# Mutating a minibinder against an McjB domain

A phenylalanine on a loop near the target's C-terminus lies against three helices of the starting design, a 92-residue minibinder. The target is the microcin J25-processing protein McjB C-terminal domain-containing protein from Marispirochaeta aestuarii, and the sequence here may be just one domain of it.

Target sequence: MKVLLKLSIERFKKFFLLTSAEKYLFLSSWLWLSRVRKSLRKKPFKTVLSNVNKLAEKRKSVSNVKISADDISLAVERCSGIFHGNCDCLPKALAGRILFARYGYNTVLRIGAVRSSGSDFTAHAWLESDGKIVVGDIPGIKDFKLFEGIEGVLF

Starting binder: SKRKEKIEKLAEAIADLVEKYGKDPKKGKDPKARKELIEEALELLIDLIAAFASSGPIGLKEILEFFEKRLGSKVDKKDAEKVKKAFDDVLE

Here is the predicted structure of the unmutated complex.
Amino acid sequence: MKVLLKLSIERFKKFFLLTSAEKYLFLSSWLWLSRVRKSLRKKPFKTVLSNVNKLAEKRKSVSNVKISADDISLAVERCSGIFHGNCDCLPKALAGRILFARYGYNTVLRIGAVRSSGSDFTAHAWLESDGKIVVGDIPGIKDFKLFEGIEGVLF
Amino acid sequence: SKRKEKIEKLAEAIADLVEKYGKDPKKGKDPKARKELIEEALELLIDLIAAFASSGPIGLKEILEFFEKRLGSKVDKKDAEKVKKAFDDVLE
Repeated sequence: MKVLLKLSIERFKKFFLLTSAEKYLFLSSWLWLSRVRKSLRKKPFKTVLSNVNKLAEKRKSVSNVKISADDISLAVERCSGIFHGNCDCLPKALAGRILFARYGYNTVLRIGAVRSSGSDFTAHAWLESDGKIVVGDIPGIKDFKLFEGIEGVLF
Repeated sequence: SKRKEKIEKLAEAIADLVEKYGKDPKKGKDPKARKELIEEALELLIDLIAAFASSGPIGLKEILEFFEKRLGSKVDKKDAEKVKKAFDDVLE
């Protein structure tokens, strides 16, 4: 208990020292990540994706503050690790889509799969901006086969 | 591309499964009804992939359970194997 409380106090102190823009980015990352995770548990992916796309477009370039793509990526990944156990690639990518749009970035959601050991396969989702992976990068991601063409039906 | 064709074959396999086990008594022989089944199949394919993104490995058991839950019917293992085979072909 003492160790966990001390770690919580240190994290609070670091947050207090952030600029207003950094505080907003961290808090909004937490909010959108939590909201998207909840929506994915309750609604079909098509519905969640449609809502995320509408939010991203509606909130496009709402902020005039210049924040690098790397800083947005770090906020999403750090928030996921602190509050959600760093394991949910799809909520991170979708939350990132909303956040990147706020600061004027265009993004592409990617969904793919790769054969794992035996006859099983593993699925993964990530976010790209300007040809670079900005959320959800993992070792071996180049081996994933994209489910291309599906986007035209649902997106 | 060859992967796009394989994804279309996977969608056809899922559409066959939706036609056989689905709640809607659509007639799959009508071209308009078949187009609607293919669209539903693609939505289910995306939901399947999304449901298992960052989850552990996906095999026949997970595919079977996913479709049984979504279609509300017990699905014959052989029908789930057809979908799994089409999925494997996409990943080749």

All structures and outcomes here are computed predictions, so real binding may differ. Each mutant is made from, and compared with, the current lead, meaning the best design so far. Mutations are always in the binder.

## Ile46 to Leu, Ala53 to Met

Problem: What happens when Ile46 becomes Leu and Ala53 becomes Met, both in helix 2?

Solution: Predicted binding improves, and this mutant becomes the current lead. Ala53 only grazes the target, whereas Met53 settles against its Cys89, Leu90, Ala123, His124 and Ala125. Leu46 keeps target Phe45 and Leu154 but loses Ile150. The long, flexible methionine probably fills space that alanine leaves empty, though neither mutation is tested alone.

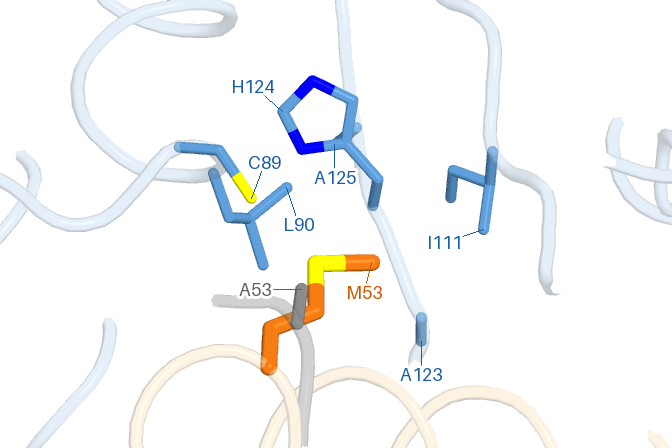
Ala53 to Met, with the old side chain gray, the new one orange and target residues, including Cys89, Leu90 and His124, blue. These views use one predicted model apiece and draw its polar contacts as dashes; the text follows the consensus of the predictions, so the two can differ.

## Phe87 to Leu, Leu91 to Phe

Problem: How does helix 4 respond to swapping Phe87 to Leu and Leu91 to Phe?

Solution: The mutant ranks worse and is dropped. Phe87 touches target Phe121 and Phe147, but Leu87 reaches only Phe121. Position 91 gains Phe147 at the expense of Phe121. An aromatic ring seems better placed at 87, where it spans the target's rings.

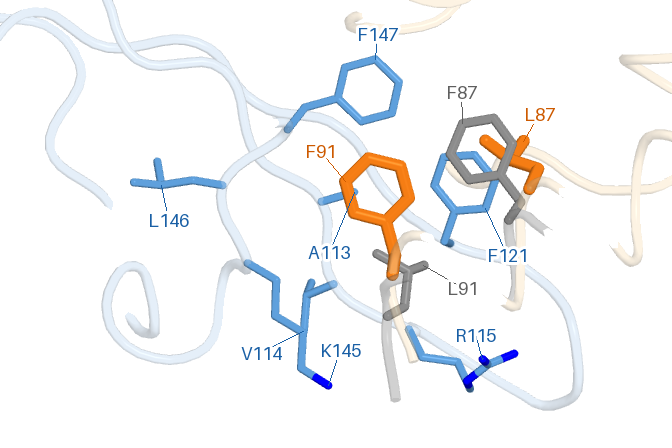
Phe87 to Leu and Leu91 to Phe near target Ala113, Phe121 and Phe147.

## Glu43 to Asp, Leu91 to Tyr

Problem: What follows from changing Glu43 to Asp in helix 2 and Leu91 to Tyr in helix 4?

Solution: The modelled interface deteriorates, so the current lead stands. Asp43 preserves the salt bridge to target Lys46 but no longer packs against it. Tyr91 keeps leucine's partners and adds target Phe147. Either the lost packing or the bulky ring could be responsible; an added contact need not mean a better fit.

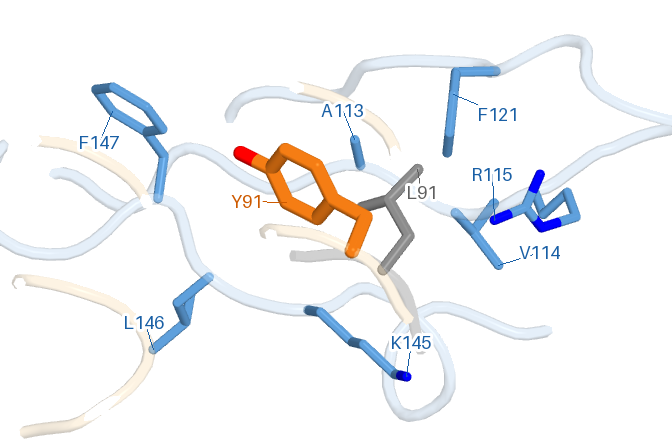
Leu91 to Tyr among target Ala113, Phe121, Lys145 and Phe147.

## Phe87 to His, Asp88 to Glu

Problem: Where does a mutant rank with Phe87 to His and Asp88 to Glu, neighbours in helix 4?

Solution: It ranks far worse and is discarded. In the current lead, Phe87 meets target Phe121 and Phe147, while Asp88 forms a salt bridge with target Arg115. The mutant cannot be placed reliably, so its contacts are unknown. Polar histidine may be a poor match for those hydrophobic rings.

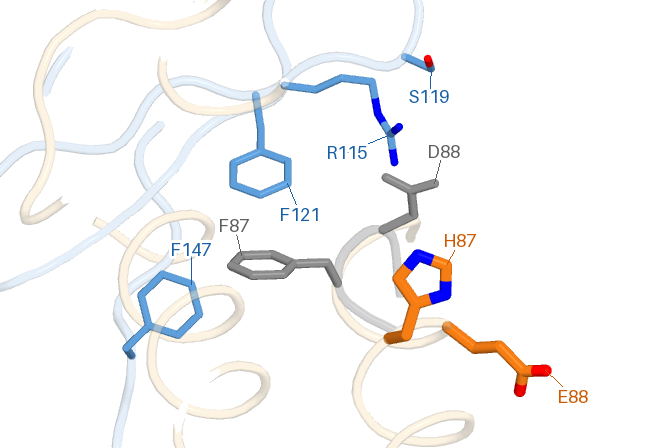
Phe87 to His and Asp88 to Glu, overlaid on the earlier design's pose, with target Arg115, Phe121 and Phe147.

## Glu43 to Asp, Ile58 to Val

Problem: Does it matter if Glu43 is shortened to Asp and the loop residue Ile58 to Val?

Solution: Predicted binding is essentially unchanged, and neither mutation is kept. Both residues give up packing but retain polar contacts: Asp43 its salt bridge to target Lys46, and Val58 its backbone hydrogen bond to target Phe121. Since Asp43 is tolerated here, Tyr91 looks the likelier cause of their earlier joint setback.

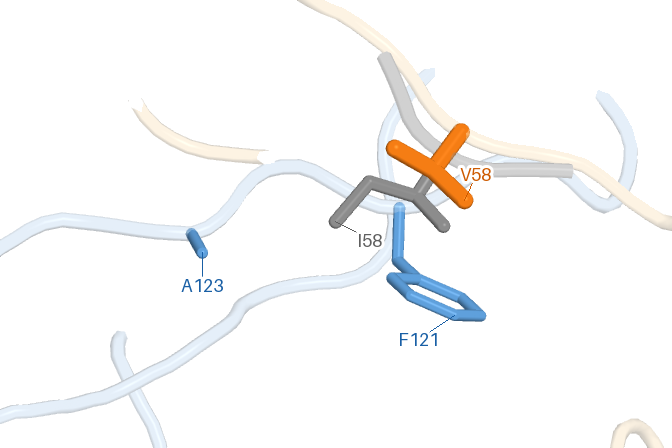
Ile58 to Val beside target Phe121 and Ala123.

## Leu42 to Tyr, Glu92 to Asn

Problem: What comes of Leu42 to Tyr in helix 2, with Glu92 to Asn at the C-terminus?

Solution: The modelled interface improves, and both mutations are carried forward. Leu42 reaches only target Val153, while Tyr42 also covers Ile150 and Leu154. Asn92 hydrogen-bonds to target Arg115, where Glu92 merely brushed target Lys145. A broad ring plausibly suits the hydrophobic helix surface, although the new hydrogen bond may contribute too.

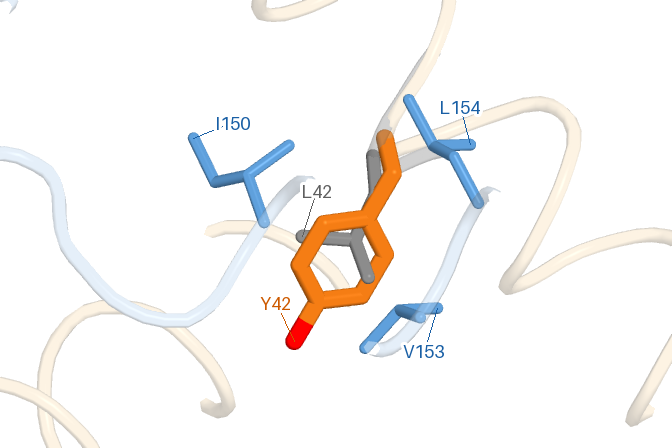
Leu42 to Tyr against target Ile150, Val153 and Leu154.

## Tyr42 to Asp, Phe87 to Leu

Problem: How does the design fare with Tyr42 to Asp and Phe87 to Leu?

Solution: Predicted binding is sharply reduced, and both rings stay. Asp42 abandons the hydrophobic patch and puts a negative charge near target Glu151. Leu87 reaches both target Phe121 and Phe147 this time, but binder Leu45 loses Phe147. The drop exceeds that of the earlier Leu87 mutant, suggesting a cost from lost packing and repulsion at 42.

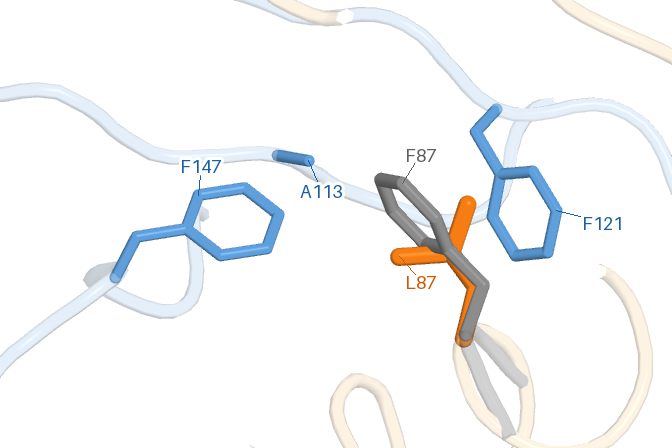
Phe87 to Leu with target Ala113, Phe121 and Phe147.

## Ser54 to Gly, Asp88 to Glu

Problem: What is the effect of Ser54 to Gly, in a loop, combined with Asp88 to Glu?

Solution: The ranking hardly moves, and the current lead is retained. Gly54 largely lets go of target Cys87. Glu88 loses the salt bridge to target Arg115, but keeps the backbone hydrogen bond and lies against Arg115 and Phe121. This tolerance points to His87 as the main trouble in the earlier Glu88 mutant.

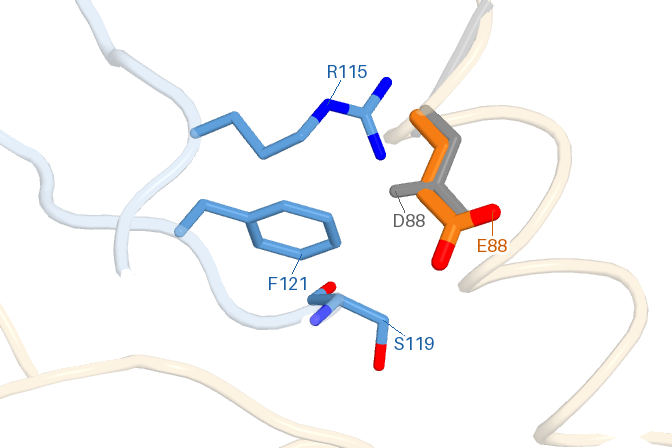
Asp88 to Glu near target Arg115, Ser119 and Phe121.

## Arg3 to Lys, Asp47 to Gln

Problem: What do Arg3 to Lys in helix 1 and Asp47 to Gln in helix 2 do together?

Solution: This mutant ranks far worse and is set aside. Lys3 lacks arginine's salt bridge to target Glu148, and Gln47 lacks aspartate's hydrogen bond to the backbone of target Phe45. Nearby, binder Glu43 trades its salt bridge with target Lys46 for hydrogen bonds to the backbone. The short aspartate may help seat helix 2, but its effect is not isolated.

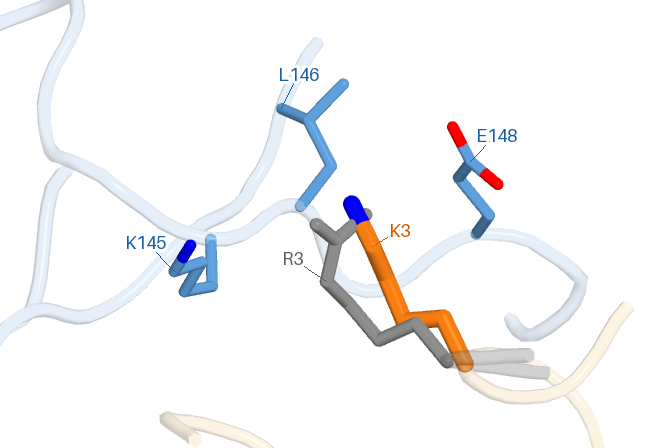
Arg3 to Lys beside target Lys145, Leu146 and Glu148.

## Arg3 to Asp, Gly56 to His

Problem: What if Arg3 reverses its charge to Asp while the loop residue Gly56 becomes His?

Solution: The modelled interface deteriorates greatly, so neither mutation survives. Position 3 switches its salt bridge from target Glu148 to Lys145, and His56 finds no lasting partner. Helix 2 loses packing with target Ile111, Phe147 and Leu154. The local contacts do not explain so large a drop; perhaps the loop needs glycine's backbone freedom.

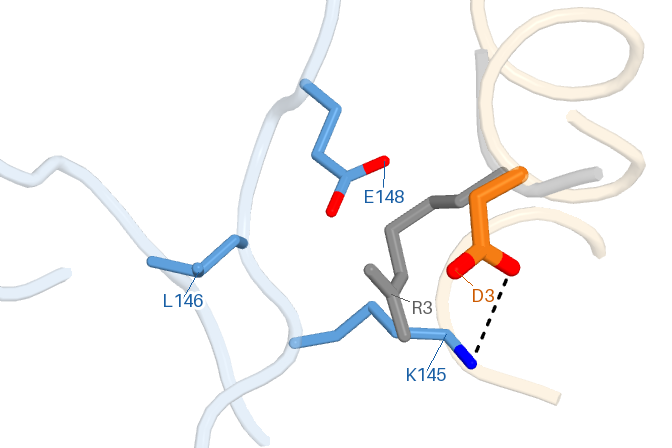
Arg3 to Asp with target Lys145, Leu146 and Glu148.

## Arg3 to Gln, Ile7 to Thr

Problem: How does helix 1 take Arg3 to Gln and Ile7 to Thr?

Solution: The mutant ranks better and takes over as the current lead. Gln3 gives up the salt bridge to target Glu148, but hydrogen-bonds to the backbone of target Leu146 and removes a like charge beside Lys145. Thr7 keeps isoleucine's contacts with target Phe147 and Glu148, adding a hydrogen bond to the latter's backbone. Neutral polar groups appear to suit this loop's accessible main chain.

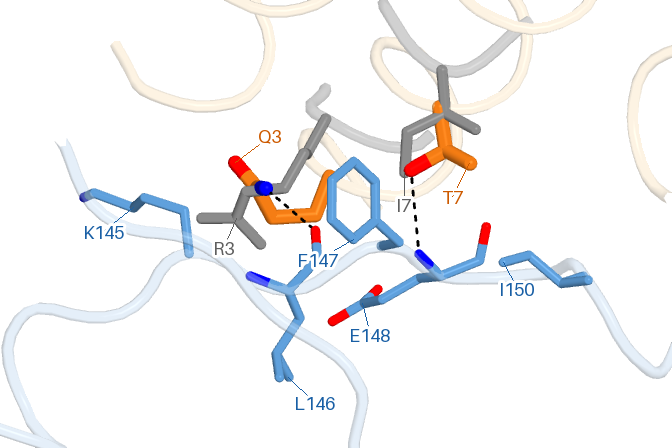
Arg3 to Gln and Ile7 to Thr along target Leu146, Phe147 and Glu148.

## Asp30 to Thr, Glu39 to Lys

Problem: What results from replacing two acids, Asp30 to Thr in a loop and Glu39 to Lys in helix 2?

Solution: Predicted binding stays about level, and the mutations are left behind. Position 30 has no consistent target contact in either form, and position 39 only skims target Val153 and Leu154. Both are probably too peripheral for their charge to matter much.

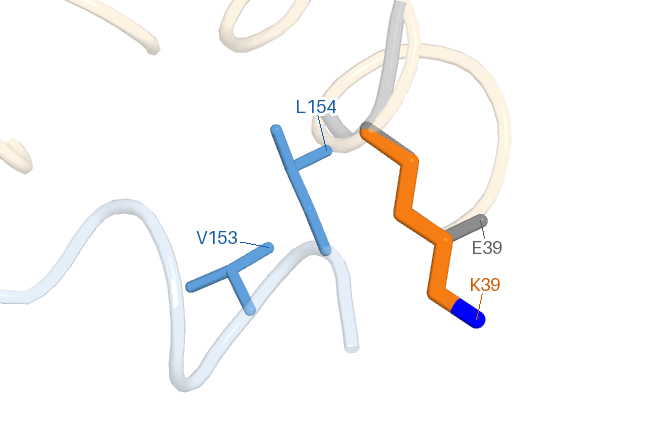
Glu39 to Lys near target Val153 and Leu154.

## Ala80 to Phe, Asn92 to Glu

Problem: Where does Ala80 to Phe in helix 4, with Asn92 back to Glu, leave the design?

Solution: It ranks worse, and the current lead holds. Phe80, like alanine, makes no regular contact with the target. Glu92 forfeits asparagine's hydrogen bond to target Arg115, and binder Lys84 loses its bond to the backbone of target Ser119. This fits a useful role for Asn92, though Phe80 could also disturb its own helix.

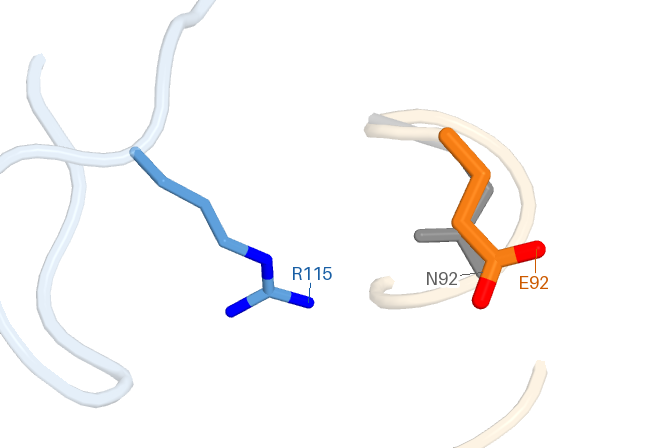
Asn92 to Glu beside target Arg115.

## Tyr42 to Ala, Ile58 to Leu

Problem: How does Tyr42 to Ala, paired with Ile58 to Leu, compare with the current lead?

Solution: Predicted binding is reduced, and the pair is rejected. Ala42 still touches target Val153 and Leu154 but falls short of Ile150. Leu58 reproduces isoleucine's packing and backbone hydrogen bond with target Phe121, so the missing ring is the more plausible cause.

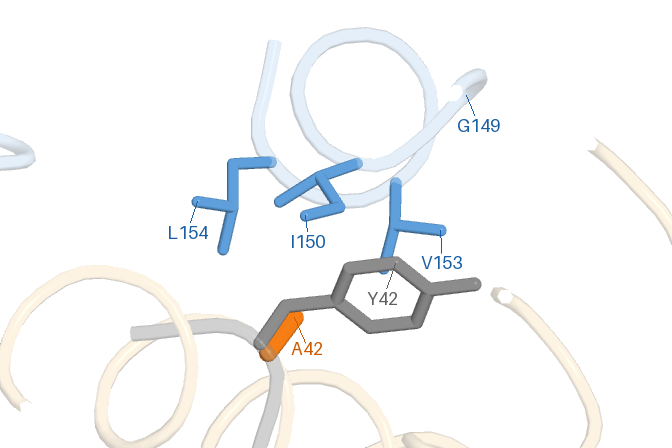
Tyr42 to Ala facing target Ile150, Val153 and Leu154.

## Asp47 to Lys, Asn92 to Leu

Problem: What happens with Asp47 to Lys and Asn92 to Leu?

Solution: The modelled interface deteriorates, and neither is adopted. Lys47 rests against target Phe45 without aspartate's hydrogen bond to its backbone, and Leu92 loses the bond to target Arg115. Neither new side chain can accept a hydrogen bond, which may account for the decline.

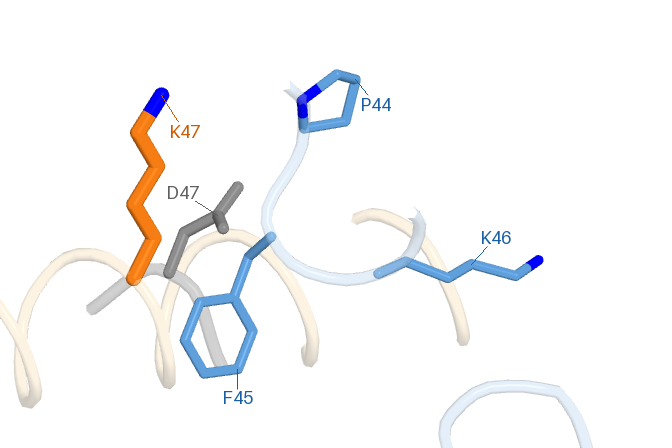
Asp47 to Lys next to target Pro44, Phe45 and Lys46.

## Leu45 to Arg, Gly59 to Gln

Problem: What follows when Leu45 in helix 2 becomes Arg and the loop residue Gly59 becomes Gln?

Solution: The mutant ranks far worse and goes no further. Arg45 presses on target Ile150, which leucine only brushes, while binder Tyr42 loses target Val153 and Leu154. Position 59 stays at the fringe of target Asp120. A long, charged side chain may disrupt the hydrophobic patch, though losing the loop glycine could also hurt.

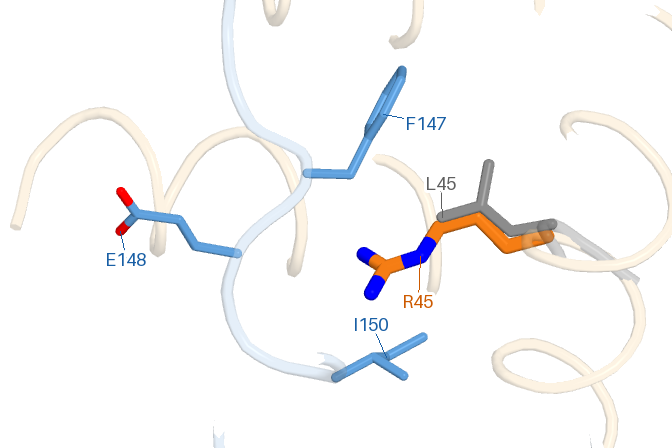
Leu45 to Arg near target Phe147, Glu148 and Ile150.

## Ala50 to Gly, Lys84 to Met

Problem: How do Ala50 to Gly in helix 2 and Lys84 to Met in helix 4 affect the design?

Solution: It ranks about the same, so the current lead remains. Gly50 loosens the contact with target Phe45. Met84 loses the hydrogen bond to the backbone of target Ser119, but still lies against that residue and also reaches Phe121. The gain may offset the losses, or all may be minor.

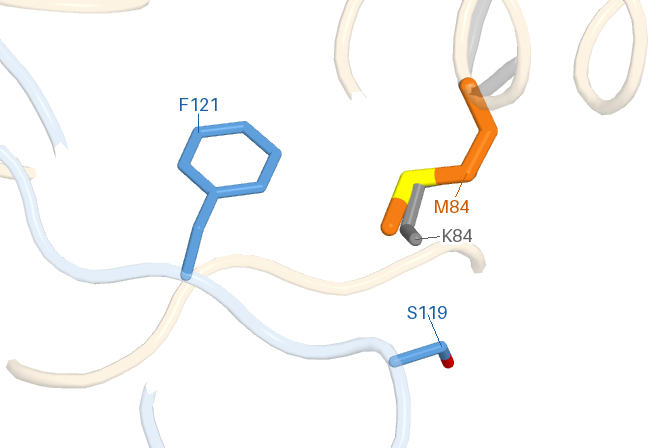
Lys84 to Met beside target Ser119 and Phe121.

## What this target wants from a binder

The best design carries Arg3 to Gln, Ile7 to Thr, Leu42 to Tyr, Ile46 to Leu, Ala53 to Met and Glu92 to Asn. It ranks far better than the start, and its interface is predicted with confidence.

Final binder: SKQKEKTEKLAEAIADLVEKYGKDPKKGKDPKARKELIEEAYELLLDLIAAFMSSGPIGLKEILEFFEKRLGSKVDKKDAEKVKKAFDDVLN

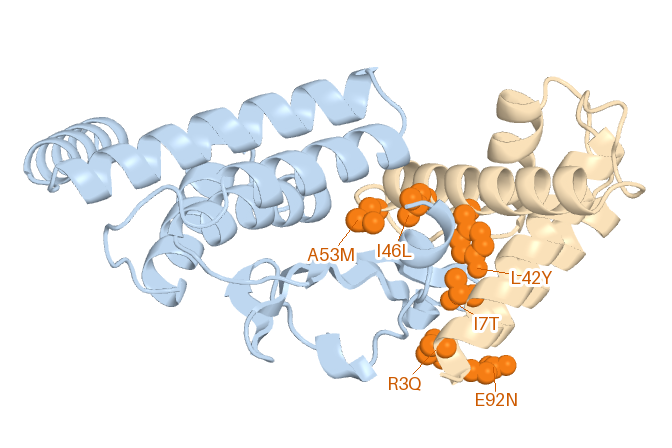
The final complex, with the target pale blue, the binder pale orange and side chains that differ from the start as orange spheres.

Because mutations come in pairs, preferences at single positions are inferences. The predictions favor a broad hydrophobic contact: a large ring at binder position 42 over target Ile150, Val153 and Leu154, leucine at 46 against target Phe45, and methionine at 53 reaching target Cys89, Leu90 and the strand around His124. On helix 4, they favor Phe87 across target Phe121 and Phe147, with leucine rather than a ring at 91.

Around that core, they favor hydrogen bonds to the target's backbone from binder Gln3, Thr7, Asp47 and the main chain of residue 58, with Asp88 and Asn92 engaging target Arg115. The substitutions tried at 30, 39, 50, 54 and 84 appear tolerated. The predictions disfavor charge at 42 or 45, a small side chain at 42, histidine at 87, replacing Asp47 and, less certainly, replacing the loop glycines at 56 and 59.